Fitting a minibinder to a STAS/SEC14 domain

The site on this gammaproteobacterial STAS/SEC14 domain-containing protein mixes greasy side chains with charged groups and exposed backbone. A binder has to cover the nonpolar surface while leaving the polar groups a partner or access to water. Our starting point is a 65-residue minibinder with two helices.

Target: MPVKTVIDIEKNLVTHTINGGFGLVDIEPAWRAMLVDPKFQAGMNVLWDFRLGMQTSSFSADDMRHIVSMTAEHIKQRGAEYKLALLAPRDLYFGLSRMFEAYGDEIPIKIHAFRSMQEALDWLKE

Starting binder: MSEAVQQALFIVGLLLFFFFEQELSRAYEKGNEDDIKEKAEKLADKAEDLFEDLEEEFEEEEEEE

This is the structural model for those sequences.
Amino acid sequence: MPVKTVIDIEKNLVTHTINGGFGLVDIEPAWRAMLVDPKFQAGMNVLWDFRLGMQTSSFSADDMRHIVSMTAEHIKQRGAEYKLALLAPRDLYFGLSRMFEAYGDEIPIKIHAFRSMQEALDWLKE
Amino acid sequence: MSEAVQQALFIVGLLLFFFFEQELSRAYEKGNEDDIKEKAEKLADKAEDLFEDLEEEFEEEEEEE
């Protein structure tokens, strides 16, 4: 399984680390497994570390409806007011940065992309 | 579909996934459960439209050969 999840109660942080090929088929189970982990508490911050990941497929319009439905079904368990850090390799980081520039007014301030683990961790403490 | 288009659609899809998480979390924080279902439907519709528009805009060929 390309996603390894570590829950750190002291940091109030869930870290998903991607190693190898991945797509929605890998991300969704990790997200769901986090919610039922005994260490998880609603509203924990989350970091997705994509630095060693490689996408194996793209998303579809049908995937978008599925993701929204899944998220809405479990949002009570996920909680609110948490930060989401995306730790990305160069190409993914630049792609995300362009999207943030284009859609910045619509992107919640609690989502940020980083190339450095230290920068991501510093932001998550704020 | 070219690799560049596939990469772009993947990035957009990934960003939308995290955007949905945050937007639904915000609606839940306000404590309006009826709003969550309605917001989810609106987000899904907007995301599908955006994804389809981007696919058309970037797409030179749709089929695998």

Every structure and binding outcome here comes from computation, and none has been measured. Swaps are always in the binder, and each mutant is made from and compared with the parent sequence, meaning the best design so far.

1. Relative to the parent sequence, L14F with R26E makes the predicted interaction weaker. In the parent, L14 lies against target F50 and F59, and R26 rests on target P108. The mutant has no reliable placement, so I can only suggest that the ring crowds its neighbours or that the charge reversal is unwelcome.

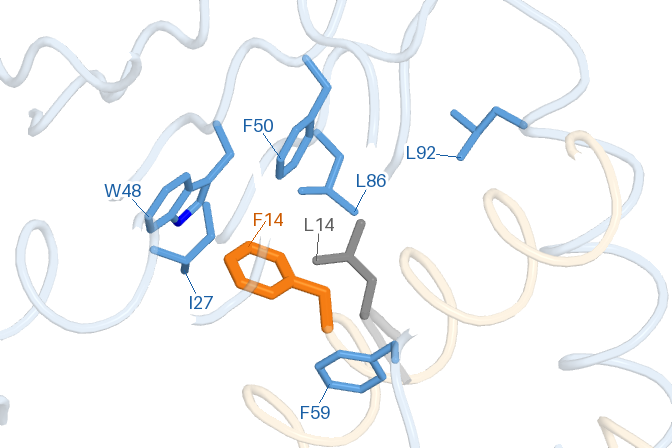
L14F near target F50 and F59, with the old side chain gray, the new one orange and target residues blue, as in all close-ups. These views use one predicted model apiece and draw its polar contacts as dashes; the discussion ignores those that don't recur across predictions.

2. The predicted binding verdict for G13I with E29K is much worse. G13 only grazes target F59 and M64, and there may be no room for a branched side chain. E29 sits by target A80 and E81, where lysine ought to relieve repulsion, but the modelled complex is too uncertain to show whether it does.

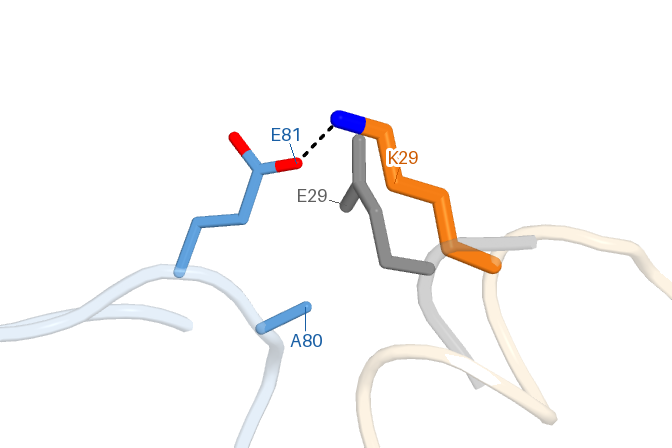
E29K beside target A80 and E81.

3. If F19E, A40G and E48R are introduced, the forecast for binding is severe impairment. The swaps remove a ring from target P108, put flexible glycine into the binder's second helix, and turn the salt-bridge partner of target R65 into a like charge. Any of these could hurt, and no trustworthy pose emerges to separate them.

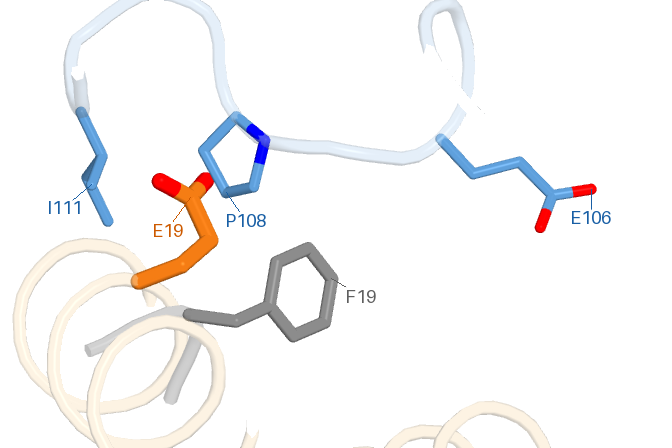
F19E with target E106, P108 and I111.

4. Here's what L9I, F17M and S25R do to this binder: they sharply lower predicted affinity. L9 is peripheral, but F17 nestles among target I27, W31, I67 and M70, and S25 hydrogen-bonds to the backbone of target G79. Losing the ring or crowding the serine's position are plausible causes, though the new arrangement is unresolved.

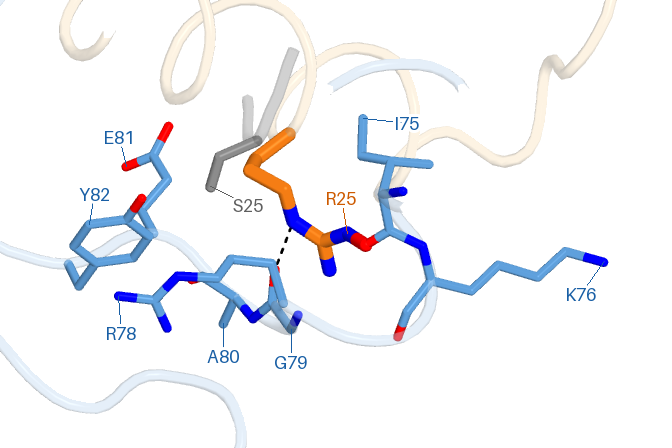
S25R near target I75, G79 and A80.

5. Against the parent sequence, F19I, S25A and F58L make the modelled interaction stronger. Position 19 shifts from target P108 to I109 and I111, which should suit an aliphatic side chain. A25 stays against target I75 and A80 without the serine's hydrogen bond, so that bond appears dispensable. Position 58 has no steady partner before or after. The credit cannot be divided, and all three swaps are carried forward.

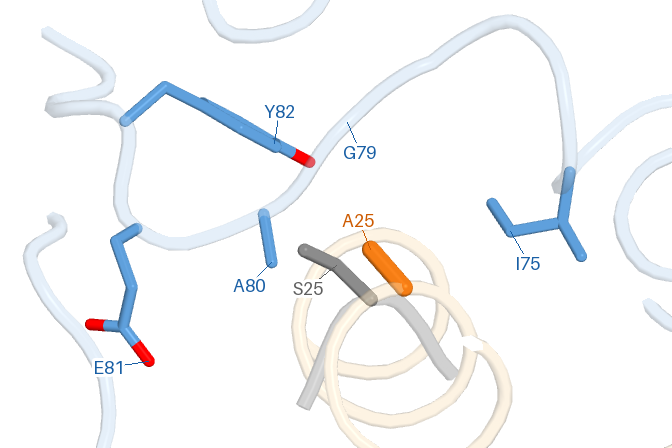
S25A near target I75, G79 and A80.

6. For Q7E with F17W, the computed binding verdict is an improvement. W17 keeps the phenylalanine's contacts with target I27, W31 and I67, reaches target L24 and M70, and hydrogen-bonds to target T71. An indole offers both a broader face and an NH donor, making it the likelier contributor, since position 7 simply stays against target Q55. Both swaps join the parent sequence.

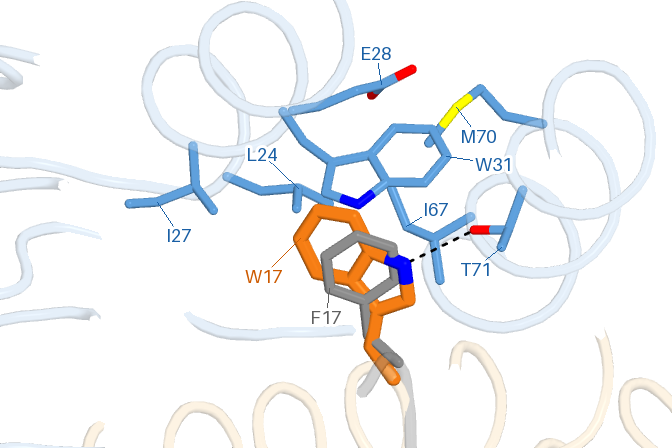
F17W among target L24, I27, W31, I67, M70 and T71.

7. With L24S, A25E and E48K, binding is expected to suffer badly. Binder position 24 gives up target T71 and A72, keeping only I75, and K48 loses the salt bridge to target R65. E25 gains hydrogen bonds to the backbone of target K76 and G79, but these apparently cannot offset the other changes. The parent sequence stands.

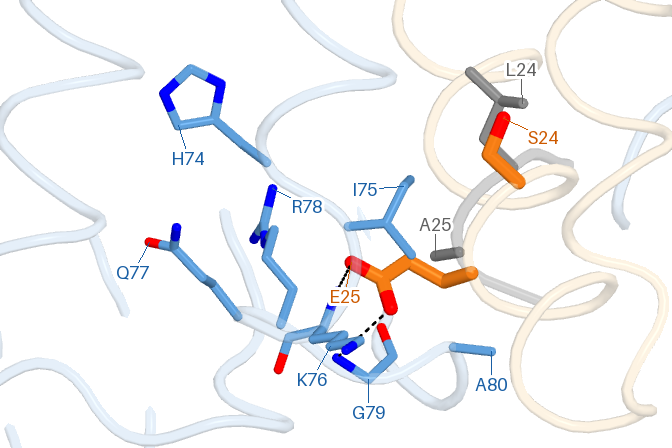
A25E and L24S near target I75, K76, G79 and A80.

8. Together, L16M, W17E and Y28V greatly lower predicted affinity. In the parent, L16 touches target M64 and M99, and Y28 lies along target I75 and K76. My main suspect is the carboxylate replacing the indole in a largely nonpolar pocket, but the mutant cannot be placed with confidence.

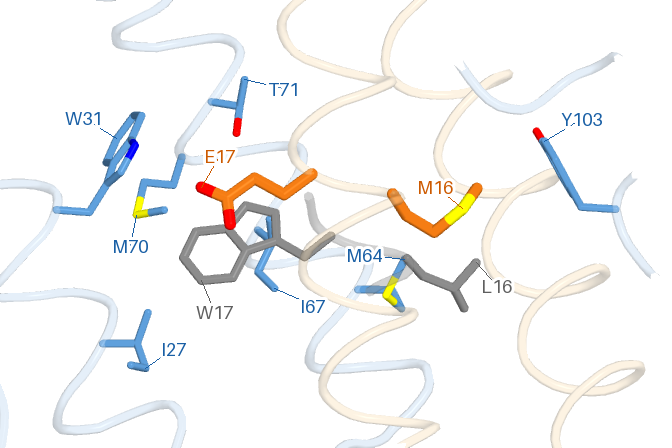
W17E and L16M with target I27, W31, M64, I67 and T71.

9. Compared with the parent sequence, F10Y, Q22I and L24V make the predicted interaction far weaker. Y10 keeps the old ring's contacts and adds a hydrogen bond to the backbone of target L24. However, I22 cannot make glutamine's hydrogen bonds to the backbone of target Y82 and K110, and the shorter V24 loses target T71 and A72. Those losses probably dominate.

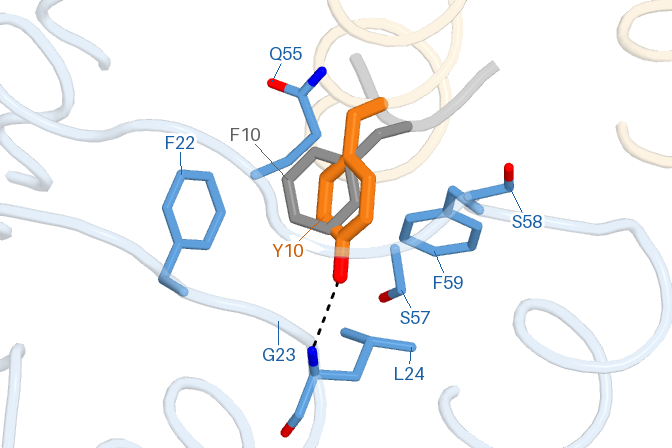
F10Y with target F22, G23, L24, Q55 and F59.

10. The modelled verdict on W17A, E21F and E48Q is much poorer binding. A17 retains only target I67 from the tryptophan's pocket. F21 finds nonpolar contacts but forfeits glutamate's hydrogen bonds to target W31 and Y82 and its salt bridge to target R78. Q48 hydrogen-bonds to target D62 and R65 in place of a charge pair. Emptying the pocket and dismantling the neighbouring polar network both look costly.

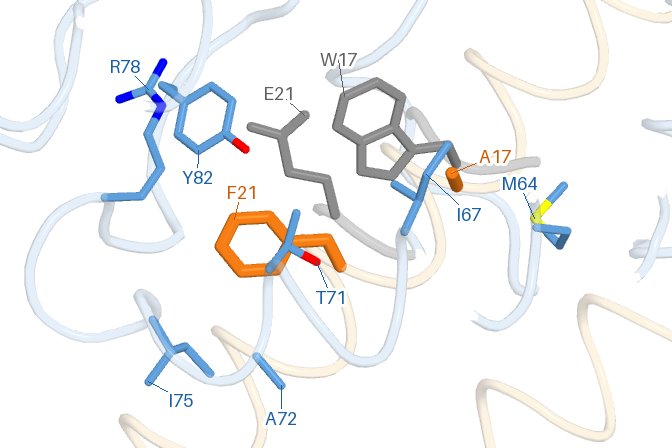
E21F and W17A near target I67, T71, I75, R78 and Y82.

11. If L9R and E48A are introduced, the prediction is impaired binding. Position 9 hardly meets the target with either side chain, whereas A48 loses target A61 and the salt bridge to R65. That points toward the glutamate, although the added arginine may also matter.

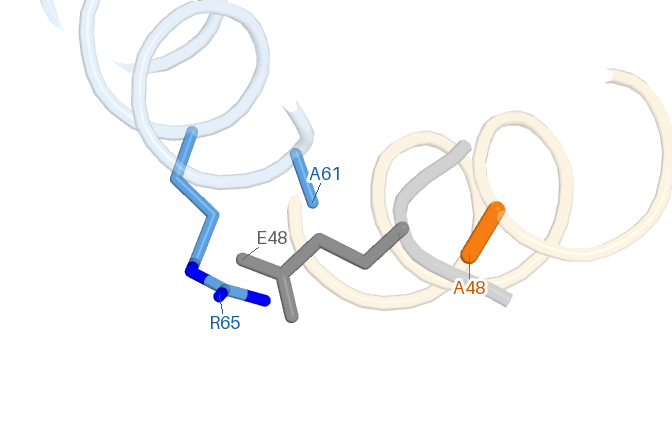
E48A beside target A61 and R65.

12. The effect of F18A with A27T is to lower computed affinity. F18 sits against target W48, L84 and L86, while alanine only brushes that region, and binder Q22 also loses its bonds to the target backbone. Position 27 has no steady contact either way, so the missing ring is the likelier cause.

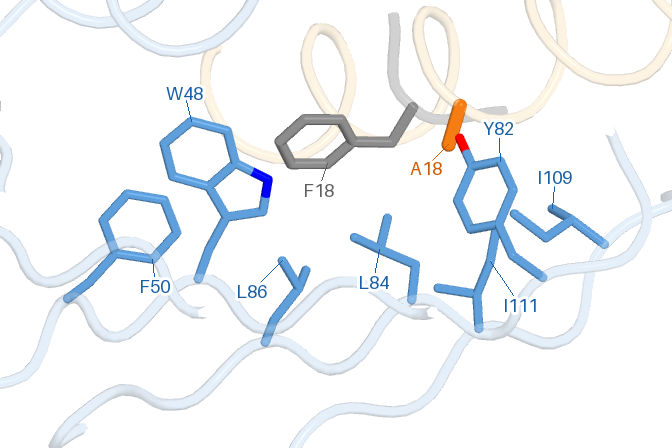
F18A among target W48, L84 and L86.

13. Relative to the parent sequence, E23V, Y28Q and K46M leave the predicted interaction about as strong. Each keeps its target partners: I107 for position 23, I75 and K76 for 28, and Y103 for 46. These contacts seem undemanding about side-chain chemistry. The swaps are not kept.

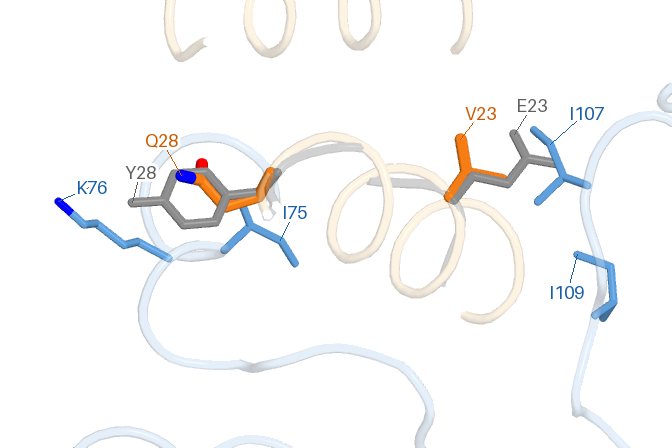
Y28Q and E23V with target I75, K76 and I107.

14. For L15V, L16R and L24H, the predicted verdict is far worse binding. V15 trades target L86 for F100, R16 loses target M99 and brings a charge beside M64, and H24 loses target T71. The salt bridge from binder D45 to target R65 also goes. Several nonpolar contacts change at once, so I cannot blame one swap.

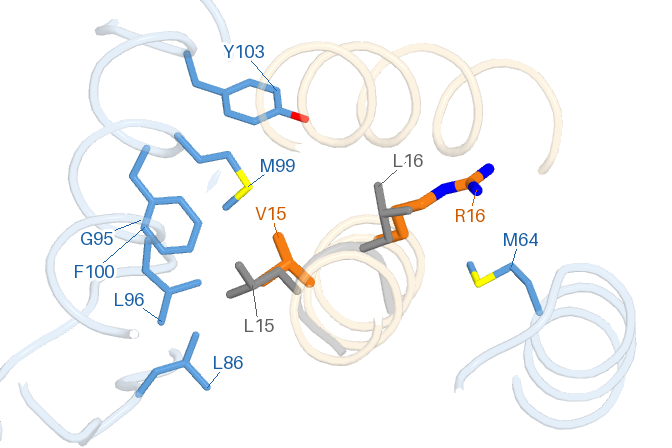
L15V and L16R near target M64, L86, L96, M99 and F100.

15. With I11M, L15K and E29D, binding is expected to stay about the same. M11 reaches target F50, and D29 remains on target A80. K15 abandons target L96 and M99 and scarcely touches L86. Methionine may compensate, or leucine 15 may matter less than its contacts suggest, which also cautions against blaming L15V in mutant 14. The parent sequence is unchanged.

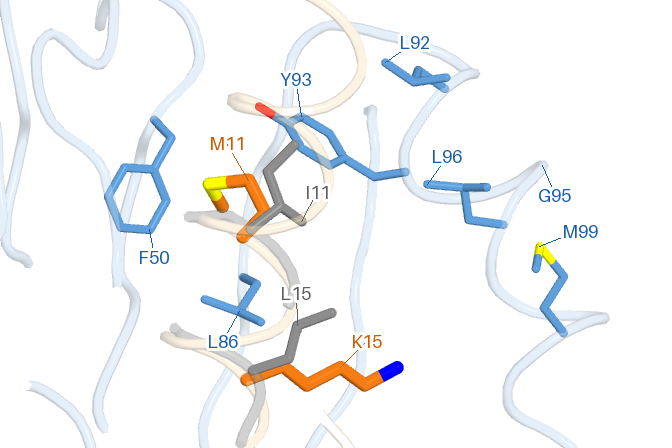
L15K and I11M near target F50, L86, L96 and M99.

16. Here's what I11Q, F20A and L50I do: they raise predicted affinity. Q11 settles against target L92, which isoleucine only grazed. A20 still touches target V68, and I50 adds target A102 to Y103. Elsewhere, binder A8, L16 and L54 gain target F94, Y103 and R98, respectively. Removing the bulky ring may let the helices seat differently, but no swap is tested alone. All three are kept.

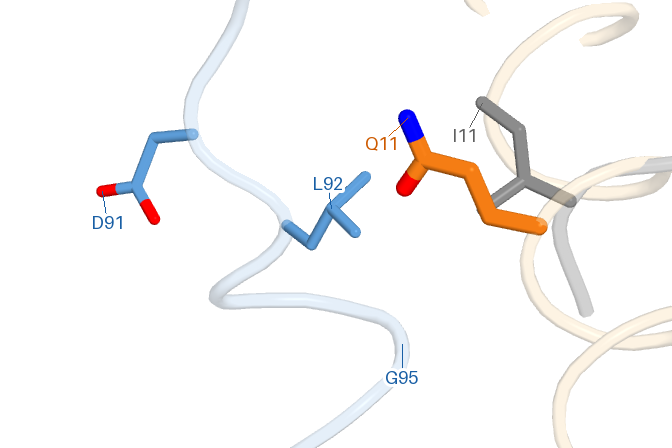
I11Q beside target D91, L92 and G95.

Mutant 16 is the best design overall, ranking far above the start in predicted binding, with a confidently modelled interface. It carries Q7E, I11Q, F17W, F19I, F20A, S25A, L50I and F58L.

Final binder: MSEAVQEALFQVGLLLWFIAEQELARAYEKGNEDDIKEKAEKLADKAEDIFEDLEEELEEEEEEE

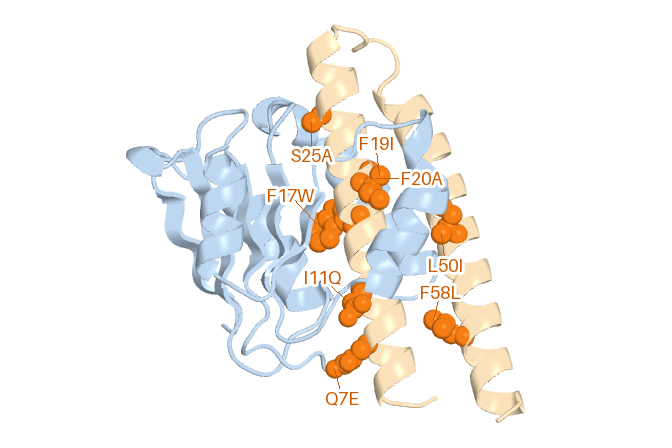
The final complex, with the target pale blue, the binder pale orange and side chains that differ from the start as orange spheres.

What the predictions favor is a first helix with large nonpolar anchors. These are W17 against target I27, W31 and I67, with its hydrogen bond to T71, and F18 against target W48, L84 and L86. Binder F10 and L14 cover target F59, I19 meets target I109, and L24 spans target T71, A72 and I75. Alanine serves at binder positions 20 and 25.

The favored polar side chains have specific partners: binder E21 with target W31, Y82 and R78, binder Q22 with the backbone of target Y82 and K110, and binder E48, on the second helix, with target R65. Binder positions 23, 28 and 46 appear more forgiving, as may 15.

The predictions argue against shrinking the aromatics at 17 and 18, replacing leucine 24 with something shorter or polar, removing the acid at 48, or making 21 and 22 nonpolar. Every mutant combines swaps, so each of these preferences is an inference.